Editing a minibinder against a Rieske iron-sulfur subunit

The target is the Rieske iron-sulfur subunit of the cytochrome bc1 complex from Micrococcaceae.

Target sequence: MVGAAAVGAVTLSACGGGGEKTDGAASPSGPTSPTDVAAAADVPVGSGISVDTDGVQAVVAQPTEGTFTAYSPVCPHQGCSVNPAKKQFVCPCHSSVFDLATGDVTGGPASTGLTPYPVKVEKGRVIVG

Starting binder: QNYSLSFEYKGWVVSGSKLDKMEYPYMVIYNPEELFVFKFPKSLEKLFIKLIFFLKDFAEKNKAKKVNFEKQ

Backbone model:
């Protein structure tokens, strides 16, 4: 349960990002390699942003200044996309809420947390994957 | 007796749910700047249901966007 956030990068190769369905078999929603997705300055402290860059779909948060987290945007309840909000990620479909720092469920019907992605900041850029 | 409603209106997202596996009904109301989370105690469950139907009617009358209502 909560320990999933501690295991580091779990690569889930799901969802195609490209409209072309050739089976270059995209590994679409989970990162397959480090991807520069945003400027660190663009991630609000105490909140986050949604990114969709080079086939990597993620929510990126800065729970406290200088600390970054990243997760799959897929809500584990029924697969809706979560959005970052003030102090939490929120799934609008059924009101699940998740902690920005840990991805853990803090309310609503979801029973597990969000899938964590590796994240780091290099030269002011957020790198996911 | 599951109920859920979500919609977007004037930049706010409203989402309310009462599902079998939830300990309490929840309603979240948010925009990019603010988030309000309401947990309804069991004693207010009937009030929550009435509020869901009121908000459903509000959303339909005011042509809110992305309206989704589920009742089971």

Every structure and binding outcome here is a computed prediction, not a measurement.

The first round makes the edit S6N, and the prediction is a better binder. In the binder's first strand, S6 only grazes target P92. The longer asparagine rests against P92 and hydrogen-bonds to the backbone of target P92 and C93, so its amide seems to span a gap that serine cannot. Binder S17 also gains a hydrogen bond to target S95, and binder Y30 settles against target N83. This design becomes the parent, the best so far and the base for further edits.

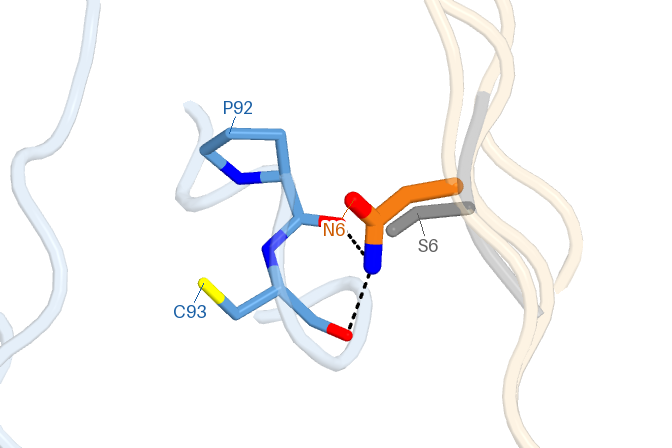
S6N beside target P92 and C93, with the old side chain in gray, the new one in orange and target residues in blue. The close-ups each come from a single predicted structure, whose polar contacts are dashed; the text counts only contacts that most of the models share.

Round two modifies the binder through P25L/V37T, and its predicted affinity falls. Position 25 has no lasting contact with the target as either residue. Binder V37 lightly touches target Q88 and V97, whereas the more polar threonine reaches only Q88. The newly gained S17 and Y30 contacts disappear, and binder L35 leaves target A85. Either edit could be responsible, and neither is kept.

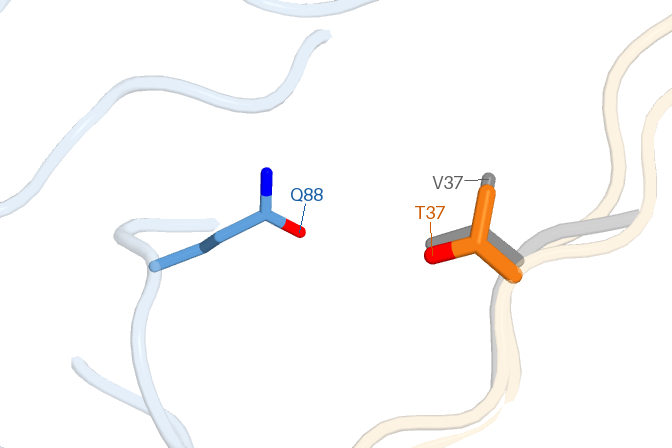
V37T near target Q88, with the old binder laid onto the new pose.

With V37E in round three, modelled binding suffers badly. Glutamate gives up valine's light contacts with target Q88 and V97, and binder V28 comes away from target V90, among other losses. A charge may be hard to accommodate beside this nonpolar patch, at least in the present parent, which stays as it is.

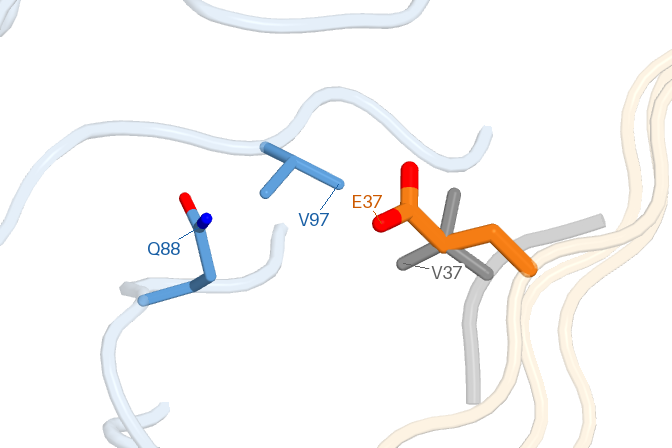
V37E with target Q88 and V97.

Round four tries V13F, and the computed verdict is a loss. Valine in the binder's second strand brushes target P92, but phenylalanine finds no steady partner despite its size. Packing changes elsewhere: binder S15 and V28 gain contact with target S95 and V97, while binder Y30 and L35 lose their packing against target N83 and A85. The cost may be indirect, and the edit is dropped.

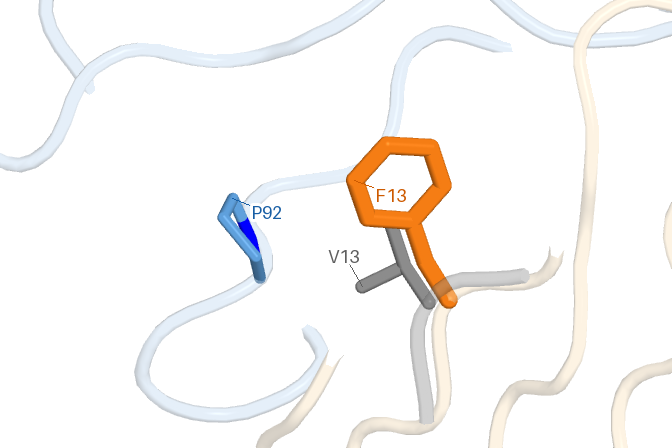
V13F with target P92.

For the binder carrying M22I in round five, predicted association is weaker than the parent's. Methionine extends from a binder loop to lie across target G108 and P109. The shorter, branched isoleucine retains only P109, which suggests that covering this stretch takes a long, flexible side chain. M22 stays.

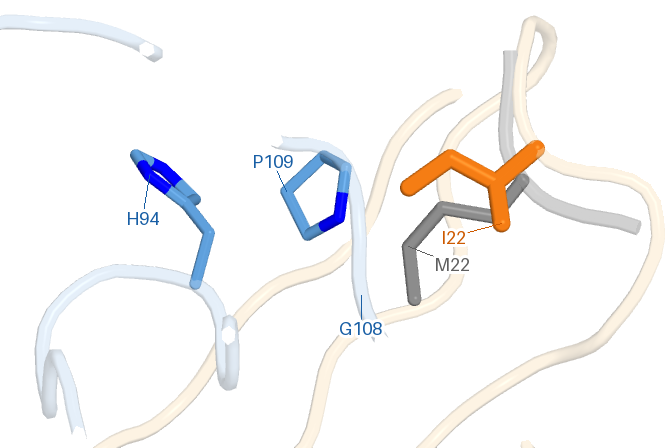
M22I with target H94, G108 and P109.

Applied to the parent in round six, Y26T is predicted to favor binding. The tyrosine, in the binder's third strand, lies on target G107 and G108, while threonine sits against target S95. Binder S17 adds a backbone hydrogen bond to S95, and binder K39 forms a hydrogen bond to the backbone of target T106. Removing the bulky ring plausibly lets these neighbors draw closer to the target. Y26T joins S6N in the parent.

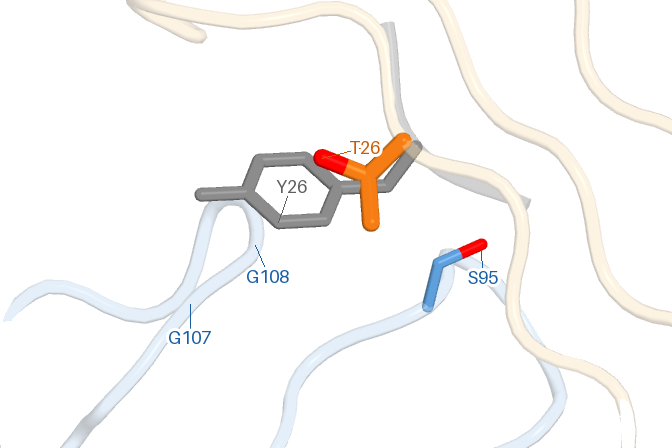
Y26T with target S95, G107 and G108.

Round seven brings Y30L, predicted to be a far worse binder. Also in the third strand, Y30 covers target A85 and V90 and hydrogen-bonds to target N83. Leucine is hydrophobic but has neither the broad ring nor the hydroxyl, and either absence might matter. The variant cannot be placed reliably on the target, so its contacts are unknown. The parent keeps Y30.

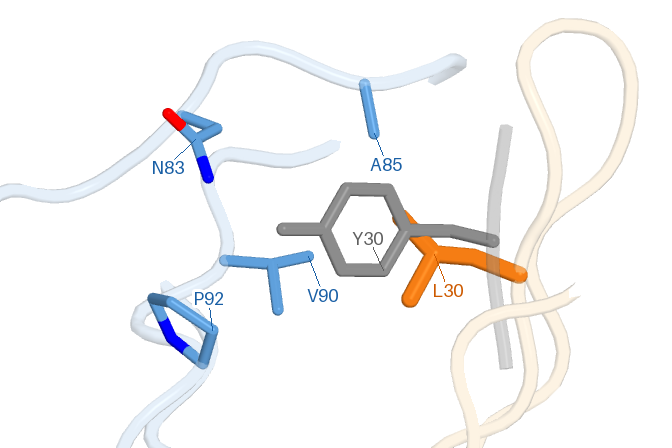
Y30L with target N83, A85, V90 and P92.

In round eight the binder changes through P25D, and its computed affinity rises. Neither residue at this third-strand position holds a contact with the target. Elsewhere, binder S17 loses its backbone hydrogen bond to target S95 and binder L19 leaves target H94, so the contacts do not explain the gain. One possibility is that replacing proline, which lacks a backbone NH, eases the local fold. P25D is carried forward.

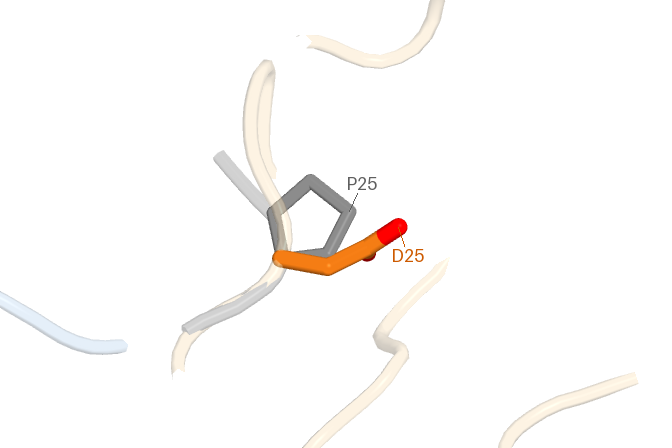
P25D, with no target residue close enough to be drawn.

As for L19M/T26I in round nine, predicted binding suffers. In the binder loop, methionine keeps leucine's contact with target P109 and adds target H94. Isoleucine at 26 trades target S95 for G107 and G108, where tyrosine used to lie. Binder G16 gains a backbone hydrogen bond to S95, but binder Y30 loses its bond to target N83, and packing loosens at target P92 and A85. The resemblance to tyrosine makes T26I a suspect, though the pair cannot be separated. Both are discarded.

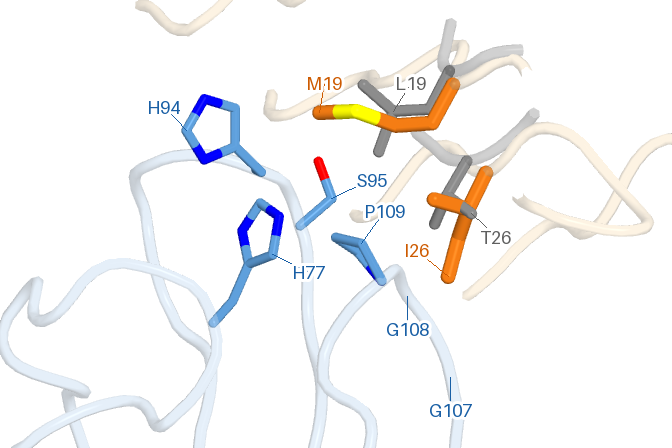
L19M/T26I with target H77, H94, S95, G107, G108 and P109.

Round ten tests S15N/S17L, and the modelled verdict is a heavy loss. These second-strand serines tie the binder to the target: S15 hydrogen-bonds with target P92 and S95, and S17 with target H94 and S95, often through the target's backbone. Asparagine adds bulk, and leucine adds bulk while removing a hydroxyl, so either could disrupt such a close fit. No dependable binding arrangement emerges, and both serines stay.

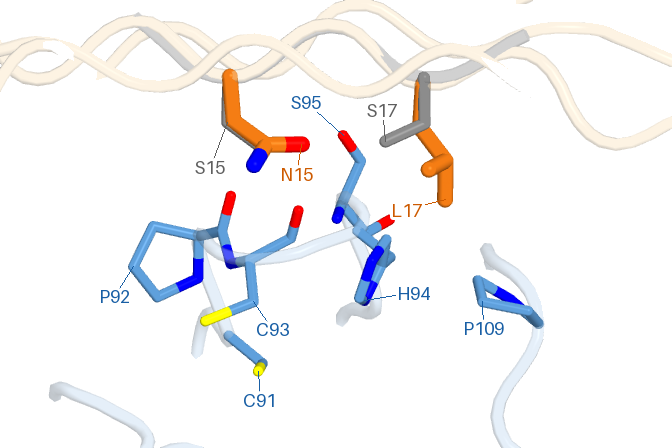
S15N/S17L laid onto the earlier design's pose, with target C91 through S95 and P109.

For the binder carrying T26Y in round eleven, association is predicted to be strongly disfavored relative to the parent. The restored tyrosine leaves target S95 and returns to target G107 and G108. Binder K39 loses its hydrogen bond to target T106, and binder L35 lifts off target A85 and K86. This reversal supports the reading that a ring here costs contacts elsewhere. T26 remains.

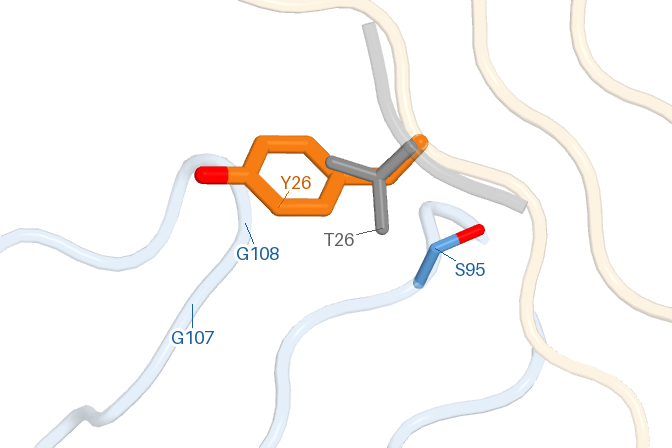
T26Y with target S95, G107 and G108.

Applied in round twelve, T26F sharply disfavors modelled binding. Phenylalanine likewise exchanges target S95 for G107 and G108. The binder shifts on the target, its K39 and L35 parting from target T106 and K86 respectively. Since phenylalanine lacks tyrosine's hydroxyl, their shared bulk is the likelier problem. The parent is unchanged.

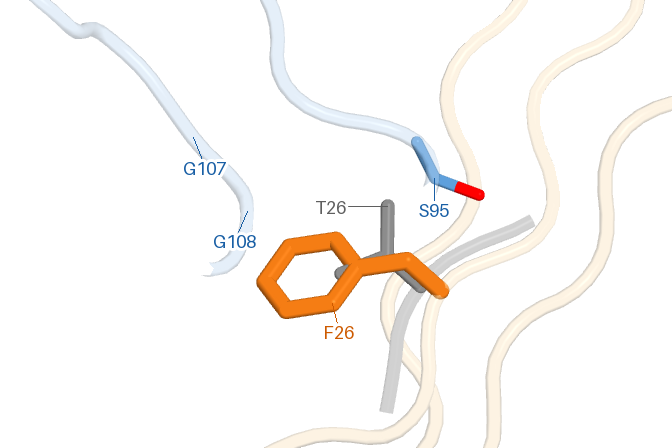
T26F with target S95, G107 and G108.

Round thirteen introduces G16N, expected to be a much worse binder. G16 sits between the binder's hydrogen-bonding serines and just skims target S95. With asparagine there, the prediction yields no trustworthy complex. Glycine may supply room or a backbone shape that this strand needs, so even a faint contact can belong to an important residue. G16 is retained.

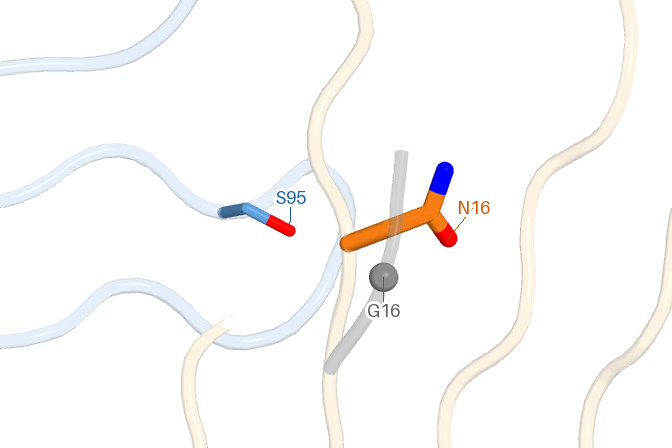
G16N laid onto the earlier design's pose, with target S95.

Round fourteen alters the binder through V13F/V37E, and its predicted affinity rises. F13 again loses valine's light touch on target P92. This time E37 keeps the glancing contacts with target Q88 and V97 and adds target G107. Binder L19 regains target H94, and binder P32 forms a backbone hydrogen bond to target S47, although binder V28 and L35 shed some packing.

Each edit hurt when made alone, on a parent that still had P25 and Y26. They may help each other, or the changes at 25 and 26 may have altered what fits nearby; the contacts do not settle which. Both enter the parent.

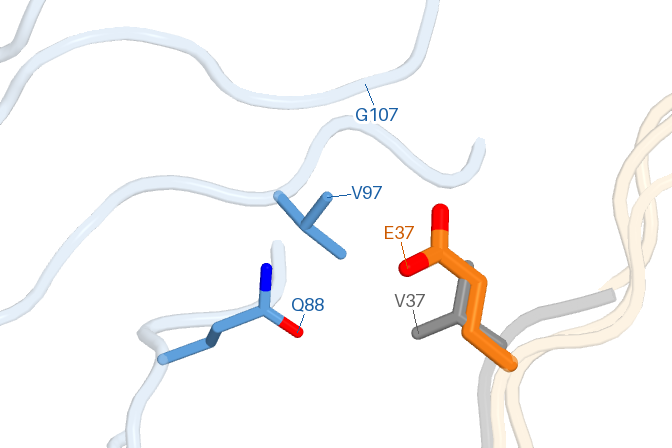
V37E with target Q88, V97 and G107.

With N6F/P32D in round fifteen, computed binding suffers greatly. Phenylalanine still leans on target P92 but cannot make asparagine's hydrogen bond to its backbone. In a binder loop, D32 loses proline's backbone link to target S47. The binder moves, and other losses include the salt bridge from binder E34 to target K86. Each edit removes a polar contact, so both may contribute, and neither is kept.

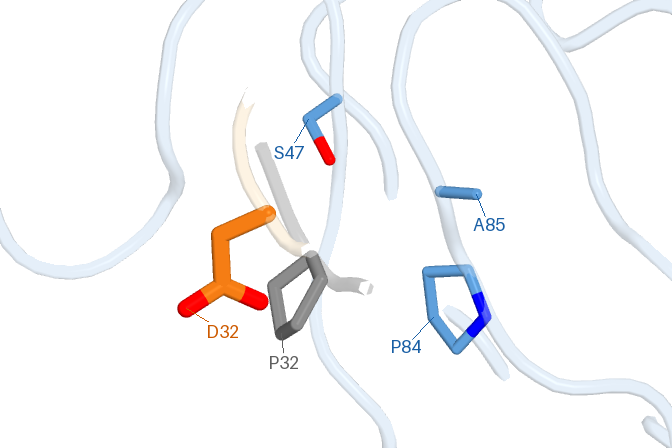
P32D with target S47, P84 and A85.

Round sixteen tries Y30L on the current parent, and the predicted verdict is a large loss. Once more the variant has no reliable placement. In this parent Y30 rests on target A85 and V90 without bonding to target N83, which points to the ring's size and shape as what leucine fails to replace. Y30 stays.

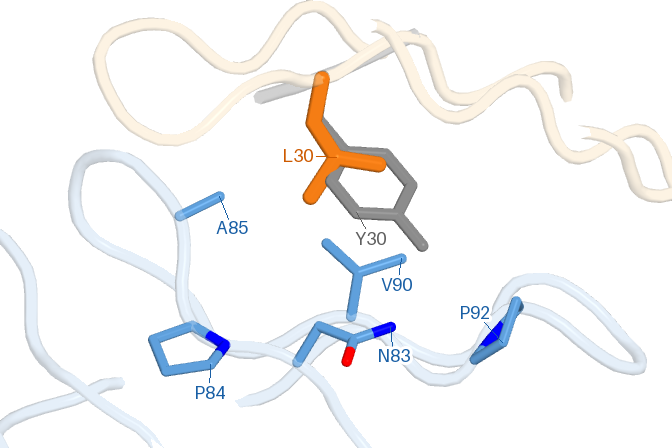
Y30L laid onto the earlier design's pose, with target N83, P84, A85, V90 and P92.

For the binder carrying N6L/S17H in round seventeen, modelled association is far weaker than the parent's. Leucine cannot reproduce the hydrogen bond from binder N6 to the backbone of target P92. Histidine puts a ring where binder S17 fits against target H94 and S95. Both are plausible causes, but the complex is too uncertain to show new contacts, and the pair is set aside.

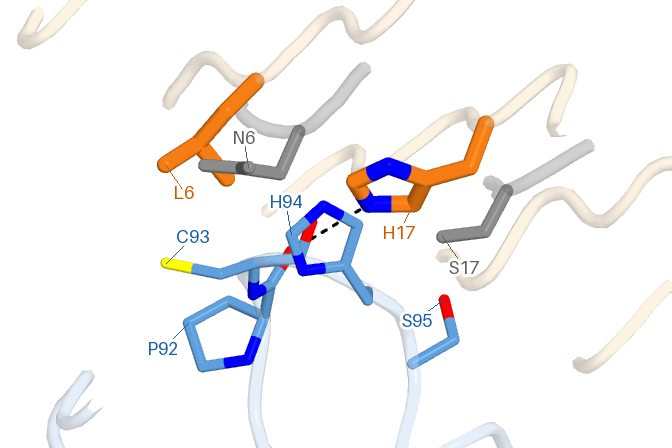
N6L/S17H with target P92, C93, H94 and S95.

Applied alone in round eighteen, S17N is predicted to disfavor binding strongly. Asparagine still touches target H94 and hydrogen-bonds to target S95, but serine's bond to the H94 backbone is gone. Polarity alone appears insufficient: the short reach of serine probably puts a hydroxyl just where that backbone can meet it. The parent keeps S17.

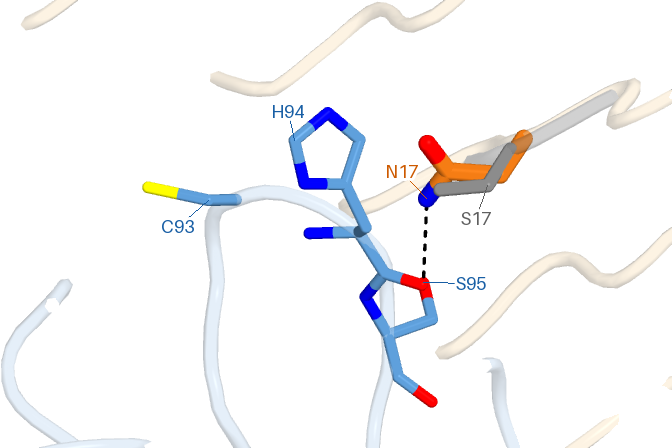
S17N with target C93, H94 and S95.

Round nineteen makes T26N, and the prediction is a far worse binder. Asparagine loses threonine's packing against target S95 and finds no stable substitute, and the binder shifts. Avoiding a ring is thus not enough. Taken with isoleucine, tyrosine and phenylalanine, this suggests that the site suits threonine's particular combination of compact shape and hydroxyl. T26 is retained.

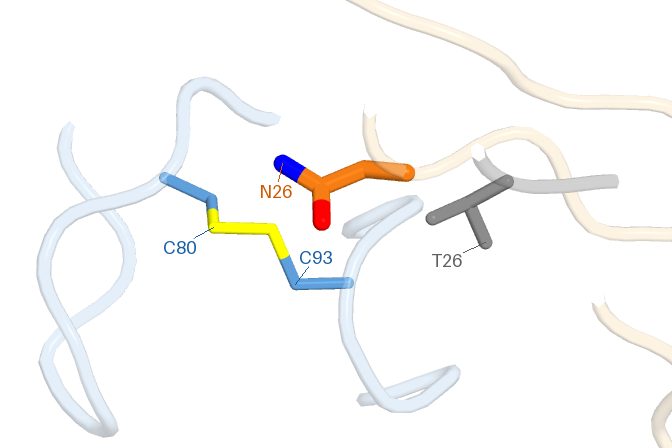
T26N with target C80 and C93, the old binder laid onto the new pose.

The best design overall comes from round fourteen and carries S6N/V13F/P25D/Y26T/V37E. It is predicted to bind far better than the starting design, and its interface is modelled with confidence.

Final binder: QNYSLNFEYKGWFVSGSKLDKMEYDTMVIYNPEELFEFKFPKSLEKLFIKLIFFLKDFAEKNKAKKVNFEKQ

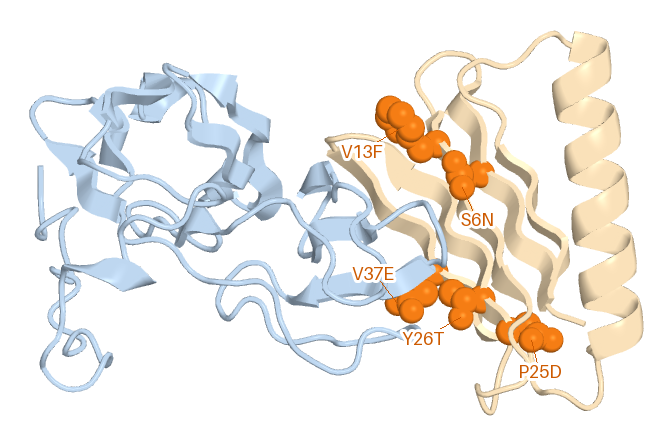
The whole final complex, with the target in pale blue, the binder in pale orange and side chains that differ from the start as orange spheres.

Against this target, the predictions favor close hydrogen bonding along the stretch from P92 to S95. On the binder, that means asparagine at 6 and small serines at 15 and 17 with glycine between them, supported by a bond from E70 to target H94. Threonine is the preferred residue at binder position 26, where it rests on target S95.

Around that polar center, they favor an aromatic ring at binder position 30 over target A85 and V90, and a long methionine at 22 over target G108 and P109. Binder L19, V28 and L35 add nonpolar packing. At the edges, binder Y24 and P32 hydrogen-bond to target G108 and S47, and binder E34 pairs with target K86, though none of these supporting positions is tested alone.

The predictions argue against enlarging binder positions 15 to 17, putting a ring or asparagine at 26, shortening 22, or replacing the ring at 30 with leucine. They also favor D25 and the F13/E37 pair, which have little or no contact with the target. That pair is favored only together and in the later parent, so an edit's predicted effect should be judged in the sequence that surrounds it.